# Minibinder mutations against a Basidiomycota ACB domain-containing protein

The target is an ACB domain-containing protein from Basidiomycota.

Target sequence: MVNTKAQFDKAVAIVKGLPADGPIKPSQEDKLAFYAHYKQANEGDVSGPAPGVFDFVGKAKYNAWKKIAGLSKEDAQVKYVELLKQMLSKSDDESSKNYLAEIEAAGAQA

Starting binder: GEEEEYSEEEEEEDEIDRQFAQQMREYAREAIREARKNGISKEKVKKMYQETLEEMRGDEVFSKEAVRVFERTFKRHMQ

Modelled complex:
Amino acid sequence: MVNTKAQFDKAVAIVKGLPADGPIKPSQEDKLAFYAHYKQANEGDVSGPAPGVFDFVGKAKYNAWKKIAGLSKEDAQVKYVELLKQMLSKSDDESSKNYLAEIEAAGAQA
Amino acid sequence: GEEEEYSEEEEEEDEIDRQFAQQMREYAREAIREARKNGISKEKVKKMYQETLEEMRGDEVFSKEAVRVFERTFKRHMQ
């Protein structure tokens, strides 16, 4: 009954729109997890050659994505939303409450 | 009224992902070994690190703390 794709799309928009100086501050682990689940949800398992030894940005992203290989695209969408909900639930500020409500509303849409 | 006194060490530990820091150190060691093995100049390796810093700073996937961890790791290996 929950529209997982709509929740995922909403969650992605929220994460990309988080103010850099706002009250919600993802950890470095959170940021890589959001990236990895986004890639898994849209593209599936990591593919292509591993980045070269000097491509540190690429290696960090590739390895984060590789760690979740095997998740279905739908399960990756669910995990992305869950990660965001967990992060938002740690805060008690008004922005976090509003984002949580937006995610729930998106899932209820037909 | 909340007191926000942090020691310098606590501030760094609170903001640094331990797993990411370990990963960056491993990547730096691997890169230096490869550069030595292939005769890649220190100047070329330094340029690659600078390009990485610029890439990280422009990428929302990486925090300011992550950039600082990378810079510290890079300086240690480049002397």
């Amino acid at each position: 009954m929950v529209n997982t794709k709509a929740q995922f799309d909403k969650a992605v928009a929220i994460v990309k729109g988080l103010p850099a100086d706002g009250p919600i501050k993802p950890s470095q682990e959170d940021k890589l997890a959001f990236y990895a689940h986004y890639k898994q949800a849209n593209e599936g398992d990591v593919s292509g050659p591993a980045p070269g030894v000097f491509d540190f940005v690429g290696k960090a992203k590739y390895n984060a994505w590789k760690k979740i290989a095997g998740l279905s695209k739908e399960d990756a969408q669910v995990k992305y939303v869950e990660l965001l909900k967990q992060m938002l639930s740690k805060s008690d500020d008004e922005s976090s409450k509003n984002y949580l409500a937006e995610i729930e509303a998106a899932g209820a849409q037909a | 009224g909340e007191e926000e006194e942090y020691s310098e060490e606590e501030e760094e530990e609170d903001e640094i992902d331990r797993q990411f820091a370990q990963q960056m150190r491993e990547y730096a060691r691997e890169a230096i070994r490869e550069a030595r093995k292939n005769g890649i100049s220190k100047e070329k390796v330094k340029k690659m690190y600078q390009e990485t810093l610029e890439e990280m700073r422009g990428d929302e996937v990486f925090s300011k703390e992550a950039v600082r961890v990378f810079e510290r790791t890079f300086k240690r290996h480049m002397q």

The structures and binding effects described here may be plausible, but they are computed predictions, not measurements.

## M24F+E34W

The thing to know about M24F+E34W is that it is predicted to weaken binding relative to the template (the best design so far, here the starting binder). In the binder's second helix, Met24 has no lasting contact, while Phe24 reaches target Phe56 and Ala60. Trp34 lies against target Val53 and Phe54, as Glu34 does. Binder Val45 gains contact with that phenylalanine and Ile40 loses it. These contacts do not explain the decline.

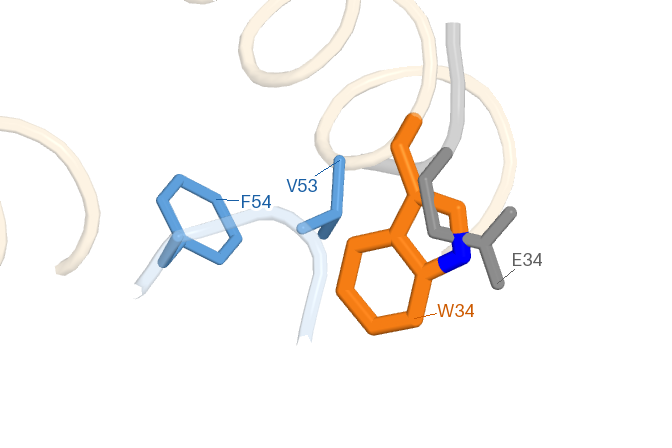
E34W beside target Val53 and Phe54, with the old side chain gray, the new one orange and the target's residues blue. These views use one predicted model apiece and draw its polar contacts as dashes; the text follows the consensus of the predictions, so the two can differ.

## Q19E+E34M+F62L

Mutant Q19E+E34M+F62L brings a large loss in predicted affinity, and the complex cannot be modelled reliably. In the template, binder Gln19 grazes target Glu29, Glu34 meets target Val53 and Phe54, and the loop residue Phe62 covers target Val57, Ala60 and Lys61. Leucine may cover that helical surface less well than a ring, and Glu19 may repel the target's glutamate, but neither effect is isolated.

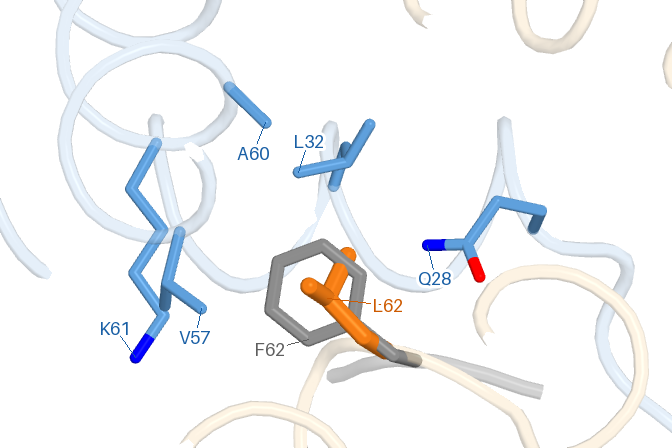
F62L with target Gln28, Leu32, Val57, Ala60 and Lys61.

## F62T+F70L

In the F62T+F70L mutant, the modelled interaction is weaker than in the template. Binder Thr62 makes a backbone hydrogen bond to target Gln28 but gives up the ring's contacts with Val57, Ala60 and Lys61. In the binder's fourth helix, Leu70 still touches target Phe56, while binder Ala35 and Ile40 leave target Phe54. The new hydrogen bond probably does not repay the lost nonpolar contact.

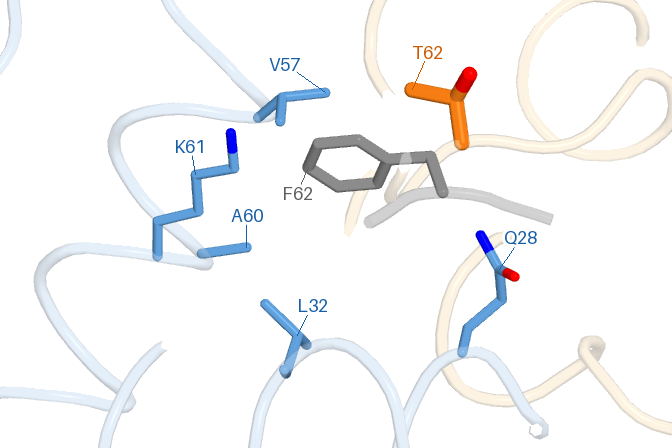
F62T with target Gln28, Leu32, Val57, Ala60 and Lys61.

## M24Y+A66H

With M24Y+A66H on the binder, predicted affinity decreases relative to the template. Tyr24 only brushes target Ala60, and His66, in the fourth helix, rests against target Gln28 as alanine does. Binder Glu60 loses its backbone hydrogen bond to target Lys31. The bulkier histidine may displace the neighboring binder loop, although Tyr24 could also be responsible.

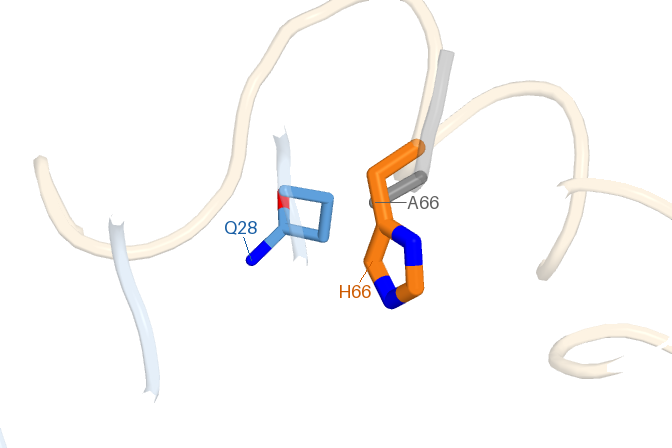
A66H next to target Gln28.

## D59L+S63K+F70I

For D59L+S63K+F70I, predicted binding is much lower, with no dependable placement on the target. In the template's loop, Asp59 forms a salt bridge with target Lys61, and Ser63 hydrogen-bonds to target Gln28 while touching Lys31. Binder Phe70 meets target Phe56. Leucine cannot make the salt bridge, and Lys63 would put a long, positive side chain near a target lysine. Either could matter, as could losing the ring at 70.

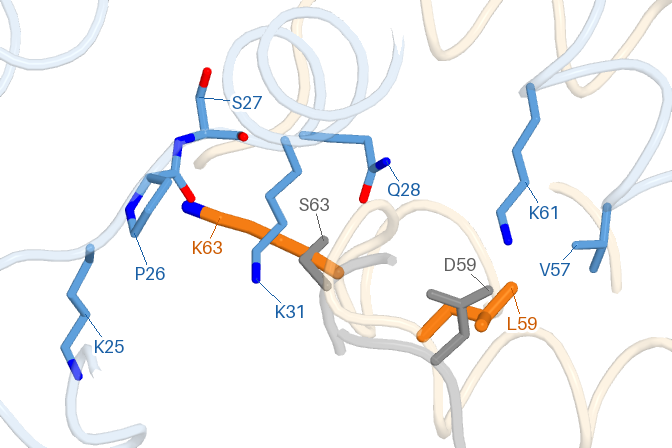
S63K and D59L, with the mutant laid onto the earlier design's pose, near target Gln28, Lys31, Val57 and Lys61.

## F62L+S63L

The main point about F62L+S63L is that it is expected to weaken binding greatly. The resulting complex is too uncertain to read contacts from. Neighboring loop positions change together, removing the ring that lies over target Val57, Ala60 and Lys61 and the hydroxyl beside target Gln28. Leucine presumably replaces neither well, though their separate costs are unknown.

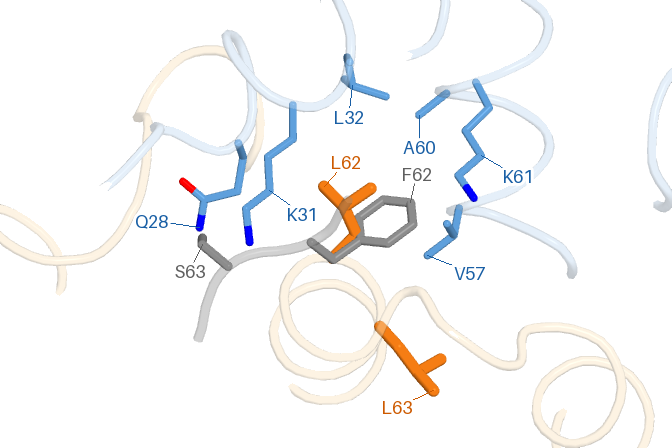
F62L and S63L with target Gln28, Lys31, Leu32, Val57, Ala60 and Lys61.

## A31L+Y49F

Mutant A31L+Y49F gives a gain in predicted affinity and becomes the template. In the binder's second helix, Ala31 touches target Phe54 and Phe56, whereas Leu31 touches only Phe54. Position 49, in the third helix, has no persistent target contact with either ring.

Binder Phe20 and Met24 now reach target Phe56. Binder Tyr27 gains a hydrogen bond to the backbone of target Phe54 and loses its bond to Asn63 and its packing against Lys59. The helix may be settling differently against the target's phenylalanines, but the gain cannot be assigned to either mutation.

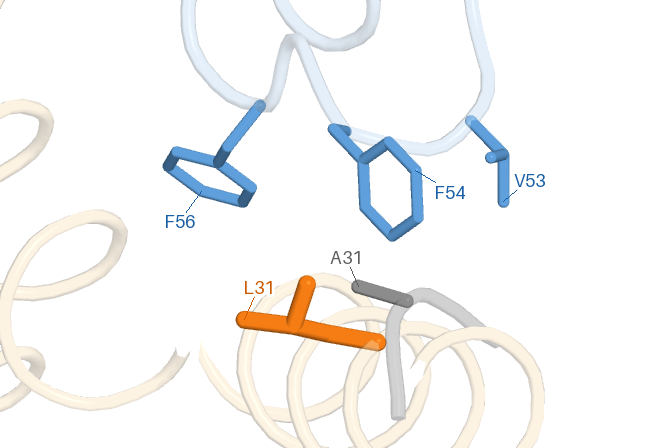
A31L with target Val53, Phe54 and Phe56.

## E55D+A66I

In the E55D+A66I mutant, the computed interaction is far weaker than in the template. Like the glutamate it replaces, binder Asp55 in the third helix touches target Val57 and sits near the like charge of target Asp55. Ile66 still meets target Gln28, but binder Ser63 loses its side-chain hydrogen bond to that residue and its contact with Lys31. As with histidine, extra bulk at 66 may disturb the loop.

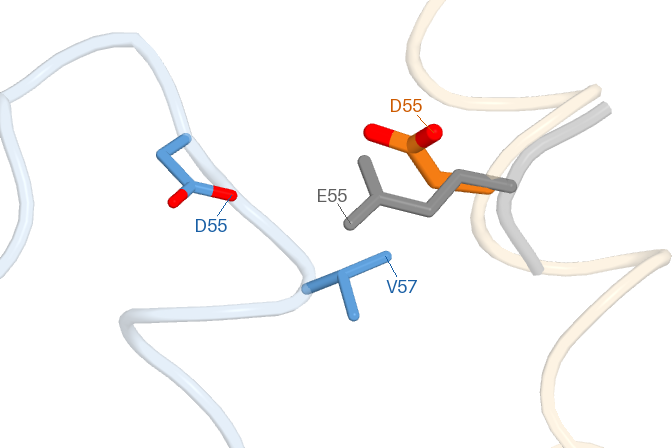
E55D near target Asp55 and Val57.

## E55H+M56V

With E55H+M56V on the binder, predicted affinity falls far below the template's. His55 keeps the contact with target Val57 and removes the like-charge pairing with target Asp55. Val56 retains methionine's contact with target Phe56 and adds Val57. Both changes look harmless locally, but binder Glu60 and Ser63 lose their contacts with target Lys31. Branched valine, which suits helices less well than methionine, may shift the loop that follows.

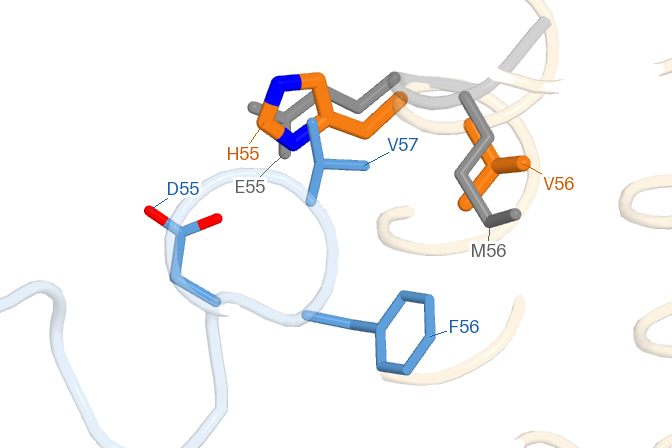
M56V and E55H with target Asp55, Phe56 and Val57.

## L31A+E55D

For L31A+E55D, modelled binding is lower. Binder Ala31 again touches both target Phe54 and Phe56, and the earlier arrangement returns: binder Tyr27 bonds to target Asn63 instead of the Phe54 backbone, and binder Phe20 and Met24 leave target Phe56. The binder's shorter Asp55 no longer sits close to the target's aspartate, but it hardly reaches Val57. The cost could come from either the rearrangement or that thinner contact.

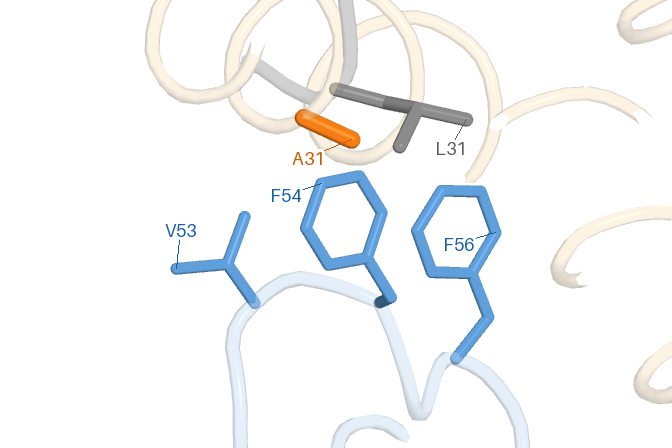
L31A with target Val53, Phe54 and Phe56.

## F20M+M48L+E60D

What matters about F20M+M48L+E60D is that it is predicted to strengthen binding, so all three mutations enter the template. In the binder's second helix, Met20 keeps phenylalanine's contacts with target Gln28 and Leu32 but drops Phe56. Leu48, in the third helix, still meets target Phe54, and Asp60 preserves the loop's backbone hydrogen bond to target Lys31. Binder Gln19 gains a hydrogen bond to target Lys67. Flexible methionine may let the helix seat better, though no mutation is tested alone.

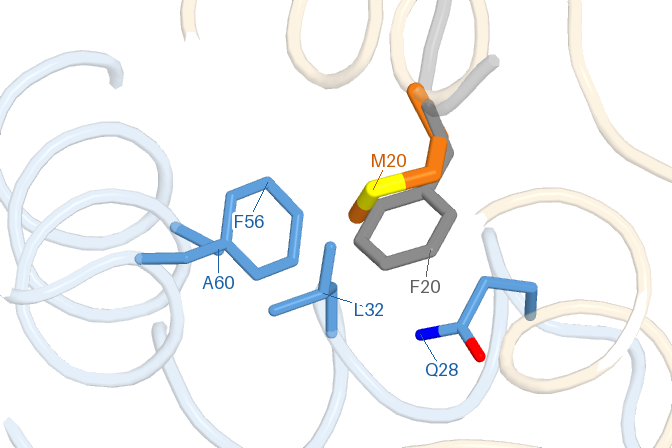
F20M with target Gln28, Leu32, Phe56 and Ala60.

## L31A+V45I

Mutant L31A+V45I shows a steep loss in predicted affinity. Binder residue 31 switches from target Phe54 to Phe56, while position 45, in the third helix, has no regular target contact before or after. Binder Asp17 loses its contacts with target Glu29, including a hydrogen bond to the backbone, and binder Gln19 loses its bond to target Lys67. The larger Ile45 may alter the binder's own packing, with effects felt at a distance.

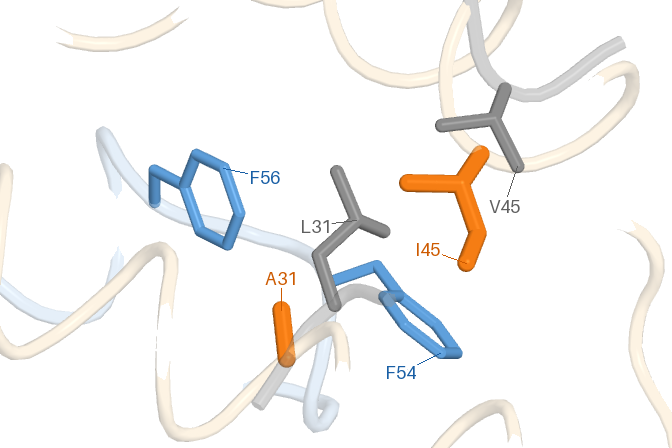
L31A and V45I with target Phe54 and Phe56.

## Y27L+V45I

In the Y27L+V45I mutant, the predicted hold on the target is much weaker than the template's. Binder Leu27 keeps contact with target Phe56 but loses tyrosine's packing and hydrogen bond at Phe54. Ile45 again makes no lasting contact, and binder Asp17 and Gln19 again lose their target partners. Removing the ring and hydroxyl is a plausible cost, but V45I is shared with the previous mutant and may contribute.

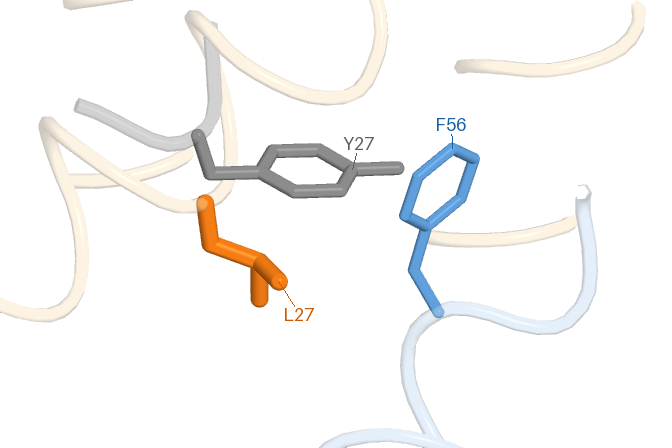
Y27L beside target Phe56, with the old binder laid onto the new pose.

## F62Y+S63Y

With F62Y+S63Y on the binder, predicted affinity drops sharply, and no trustworthy binding arrangement emerges. The template's Phe62 lies against target Val57 and Ala60, so tyrosine would bring a hydroxyl to a nonpolar patch. Tyr63 would put a large ring where serine fits beside target Gln28 and Lys31. The loop probably lacks room for one or both changes.

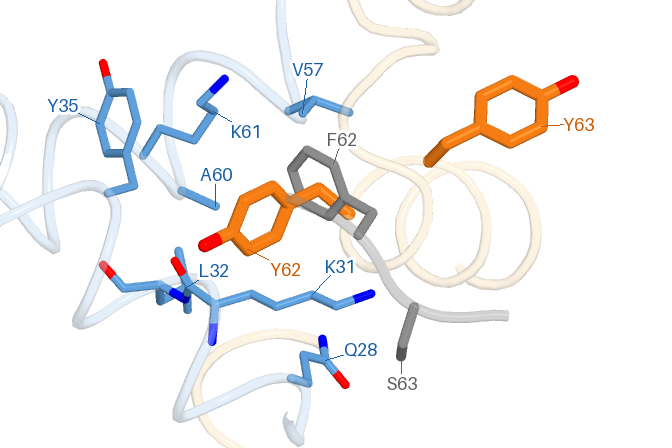
F62Y and S63Y with target Gln28, Lys31, Val57, Ala60 and Lys61.

## L31A+V61L

For L31A+V61L, computed binding is far lower, and the binder's position on the target is unresolved. In the template, Leu31 touches target Phe54, while the loop residue Val61 nestles among target Leu32, Tyr35 and Lys61 and makes a backbone hydrogen bond to Gln28. Ala31 appears in other well-defined complexes, so the likelier cause is that the longer Leu61 fits this site poorly.

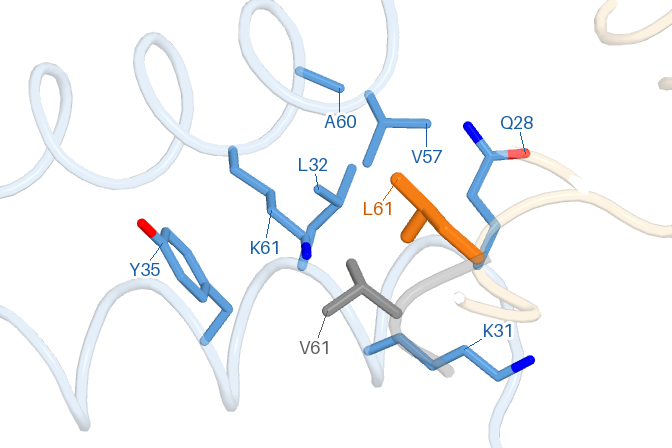
V61L with target Gln28, Lys31, Leu32, Tyr35 and Lys61.

## Q19R+E55G+S63T

The upshot of Q19R+E55G+S63T is that it is predicted to weaken the interaction greatly. Binder Arg19 trades the hydrogen bond to target Lys67 for a salt bridge with Glu29, which binder Asp17 no longer contacts. Gly55 scarcely touches target Val57 and may loosen the binder's third helix. Thr63 keeps the backbone hydrogen bond to target Gln28 but loses the side-chain one. The new salt bridge apparently cannot offset these changes.

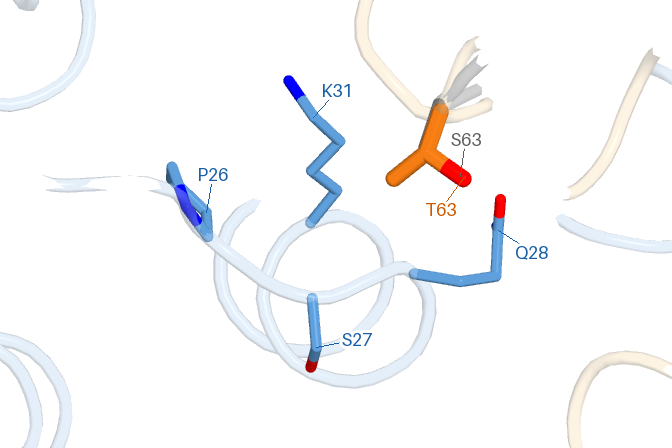
S63T with target Pro26, Ser27, Gln28 and Lys31.

## M20A+D59N+D60N

Mutant M20A+D59N+D60N carries a large loss in predicted affinity. Binder Ala20 still touches target Gln28 but no longer reaches Leu32. Asn59 rests against target Val57 instead of forming a salt bridge with Lys61, while Asn60 keeps the backbone hydrogen bond to target Lys31. The hydrogen bonds from binder Asp17 and Gln19 also disappear. Less nonpolar contact and less negative charge near the target's lysines may both count.

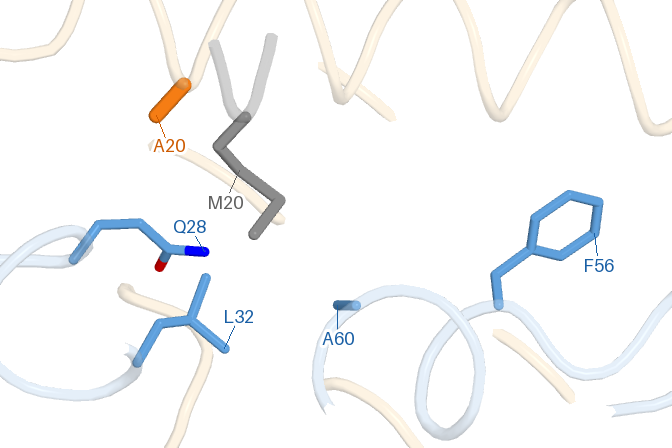
M20A with target Gln28, Leu32, Phe56 and Ala60.

## Y27W+M56S

In the Y27W+M56S mutant, the modelled interaction is much weaker than in the template, and no credible complex is obtained. Binder Tyr27 and Met56 both lie against target Phe56 in the template, and the tyrosine also hydrogen-bonds to the Phe54 backbone. Tryptophan is bulkier and lacks the hydroxyl, while serine removes most of a nonpolar side chain. Either could spoil the fit around these rings.

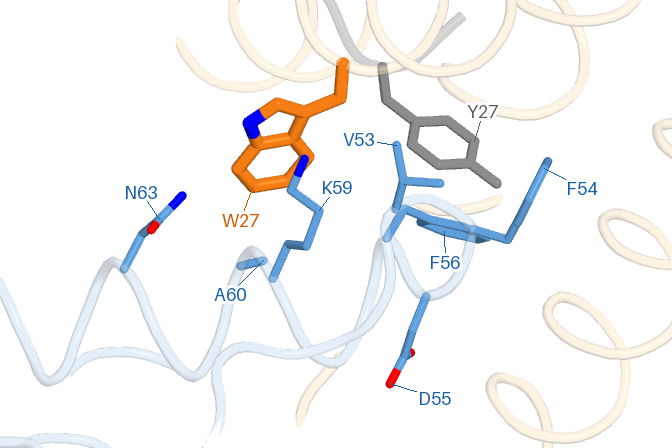
Y27W with target Val53, Phe54, Phe56, Lys59 and Asn63.

## L31A+E51A

With L31A+E51A on the binder, predicted affinity increases, and this mutant becomes the template. Binder Ala31 touches target Phe54, as leucine does. Binder Ala35 regains contact with that ring, and Thr52 leaves target Phe56. Position 51 has no consistent target contact either way, so the contacts explain little. Alanine may stabilize the third helix there. Because the other L31A mutants fare worse, the effect of residue 31 seems to depend on the accompanying changes.

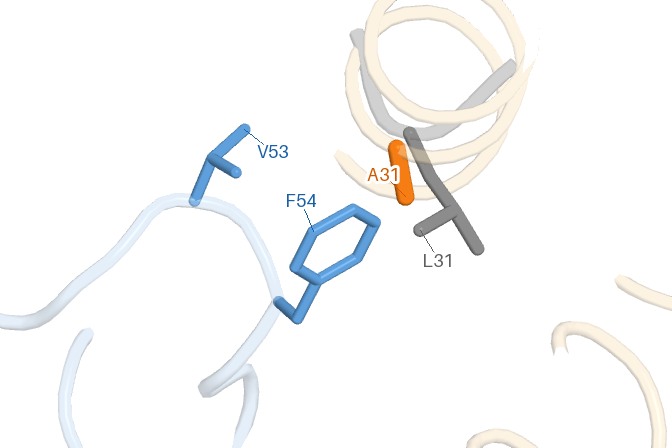
L31A with target Val53 and Phe54.

## The resulting design

The L31A+E51A mutant is the best design overall, with a confidently modelled interface and far better predicted binding than the starting binder. It carries F20M+M48L+Y49F+E51A+E60D, with position 31 back at its original alanine.

Final binder: GEEEEYSEEEEEEDEIDRQMAQQMREYAREAIREARKNGISKEKVKKLFQATLEEMRGDDVFSKEAVRVFERTFKRHMQ

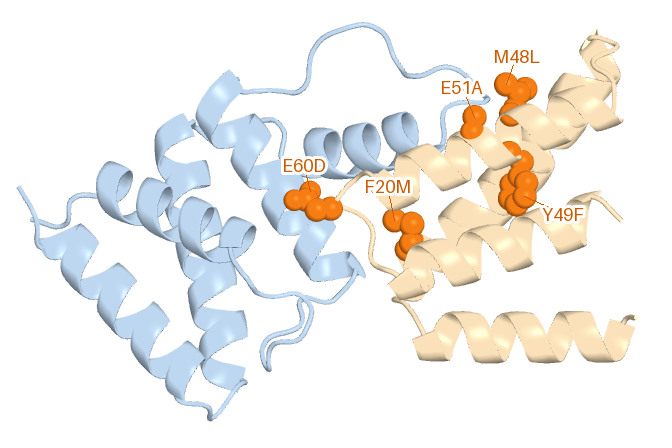
The whole final complex, with the target pale blue, the binder pale orange and the side chains that differ from the start as orange spheres.

## What this target wants from a binder

The predictions favor a largely nonpolar cradle for target Phe54 and Phe56. Binder Ala31, Ala35, Ile40 and Leu48 surround the first ring, and Met24, Met56 and Phe70 meet the second. Binder Tyr27 spans both and supplies a hydrogen bond. Position 31 can take alanine or leucine, depending on context.

They also favor keeping the binder loop's chemistry: acidic residues at 59 and 60 near target Lys61 and Lys31, a compact valine at 61 against target Leu32 and Tyr35, phenylalanine at 62 over target Val57 and Ala60, and a small serine at 63 bonding to target Gln28. Nearby, the favored design has alanine at 66, methionine at 20 to reach target Leu32, and hydrogen bonds from Asp17 and Gln19 to target Glu29 and Lys67.

The predictions argue against rings at binder position 24, extra bulk at 45, 61, 63 or 66, and replacing Tyr27, Met56, Asp59 or Phe62. No mutant that replaces binder Glu55 helps either, despite the like charge nearby. Every mutant combines mutations, so these preferences are inferences, firmest at positions 62 and 63, where several different replacements all accompany weaker predicted binding.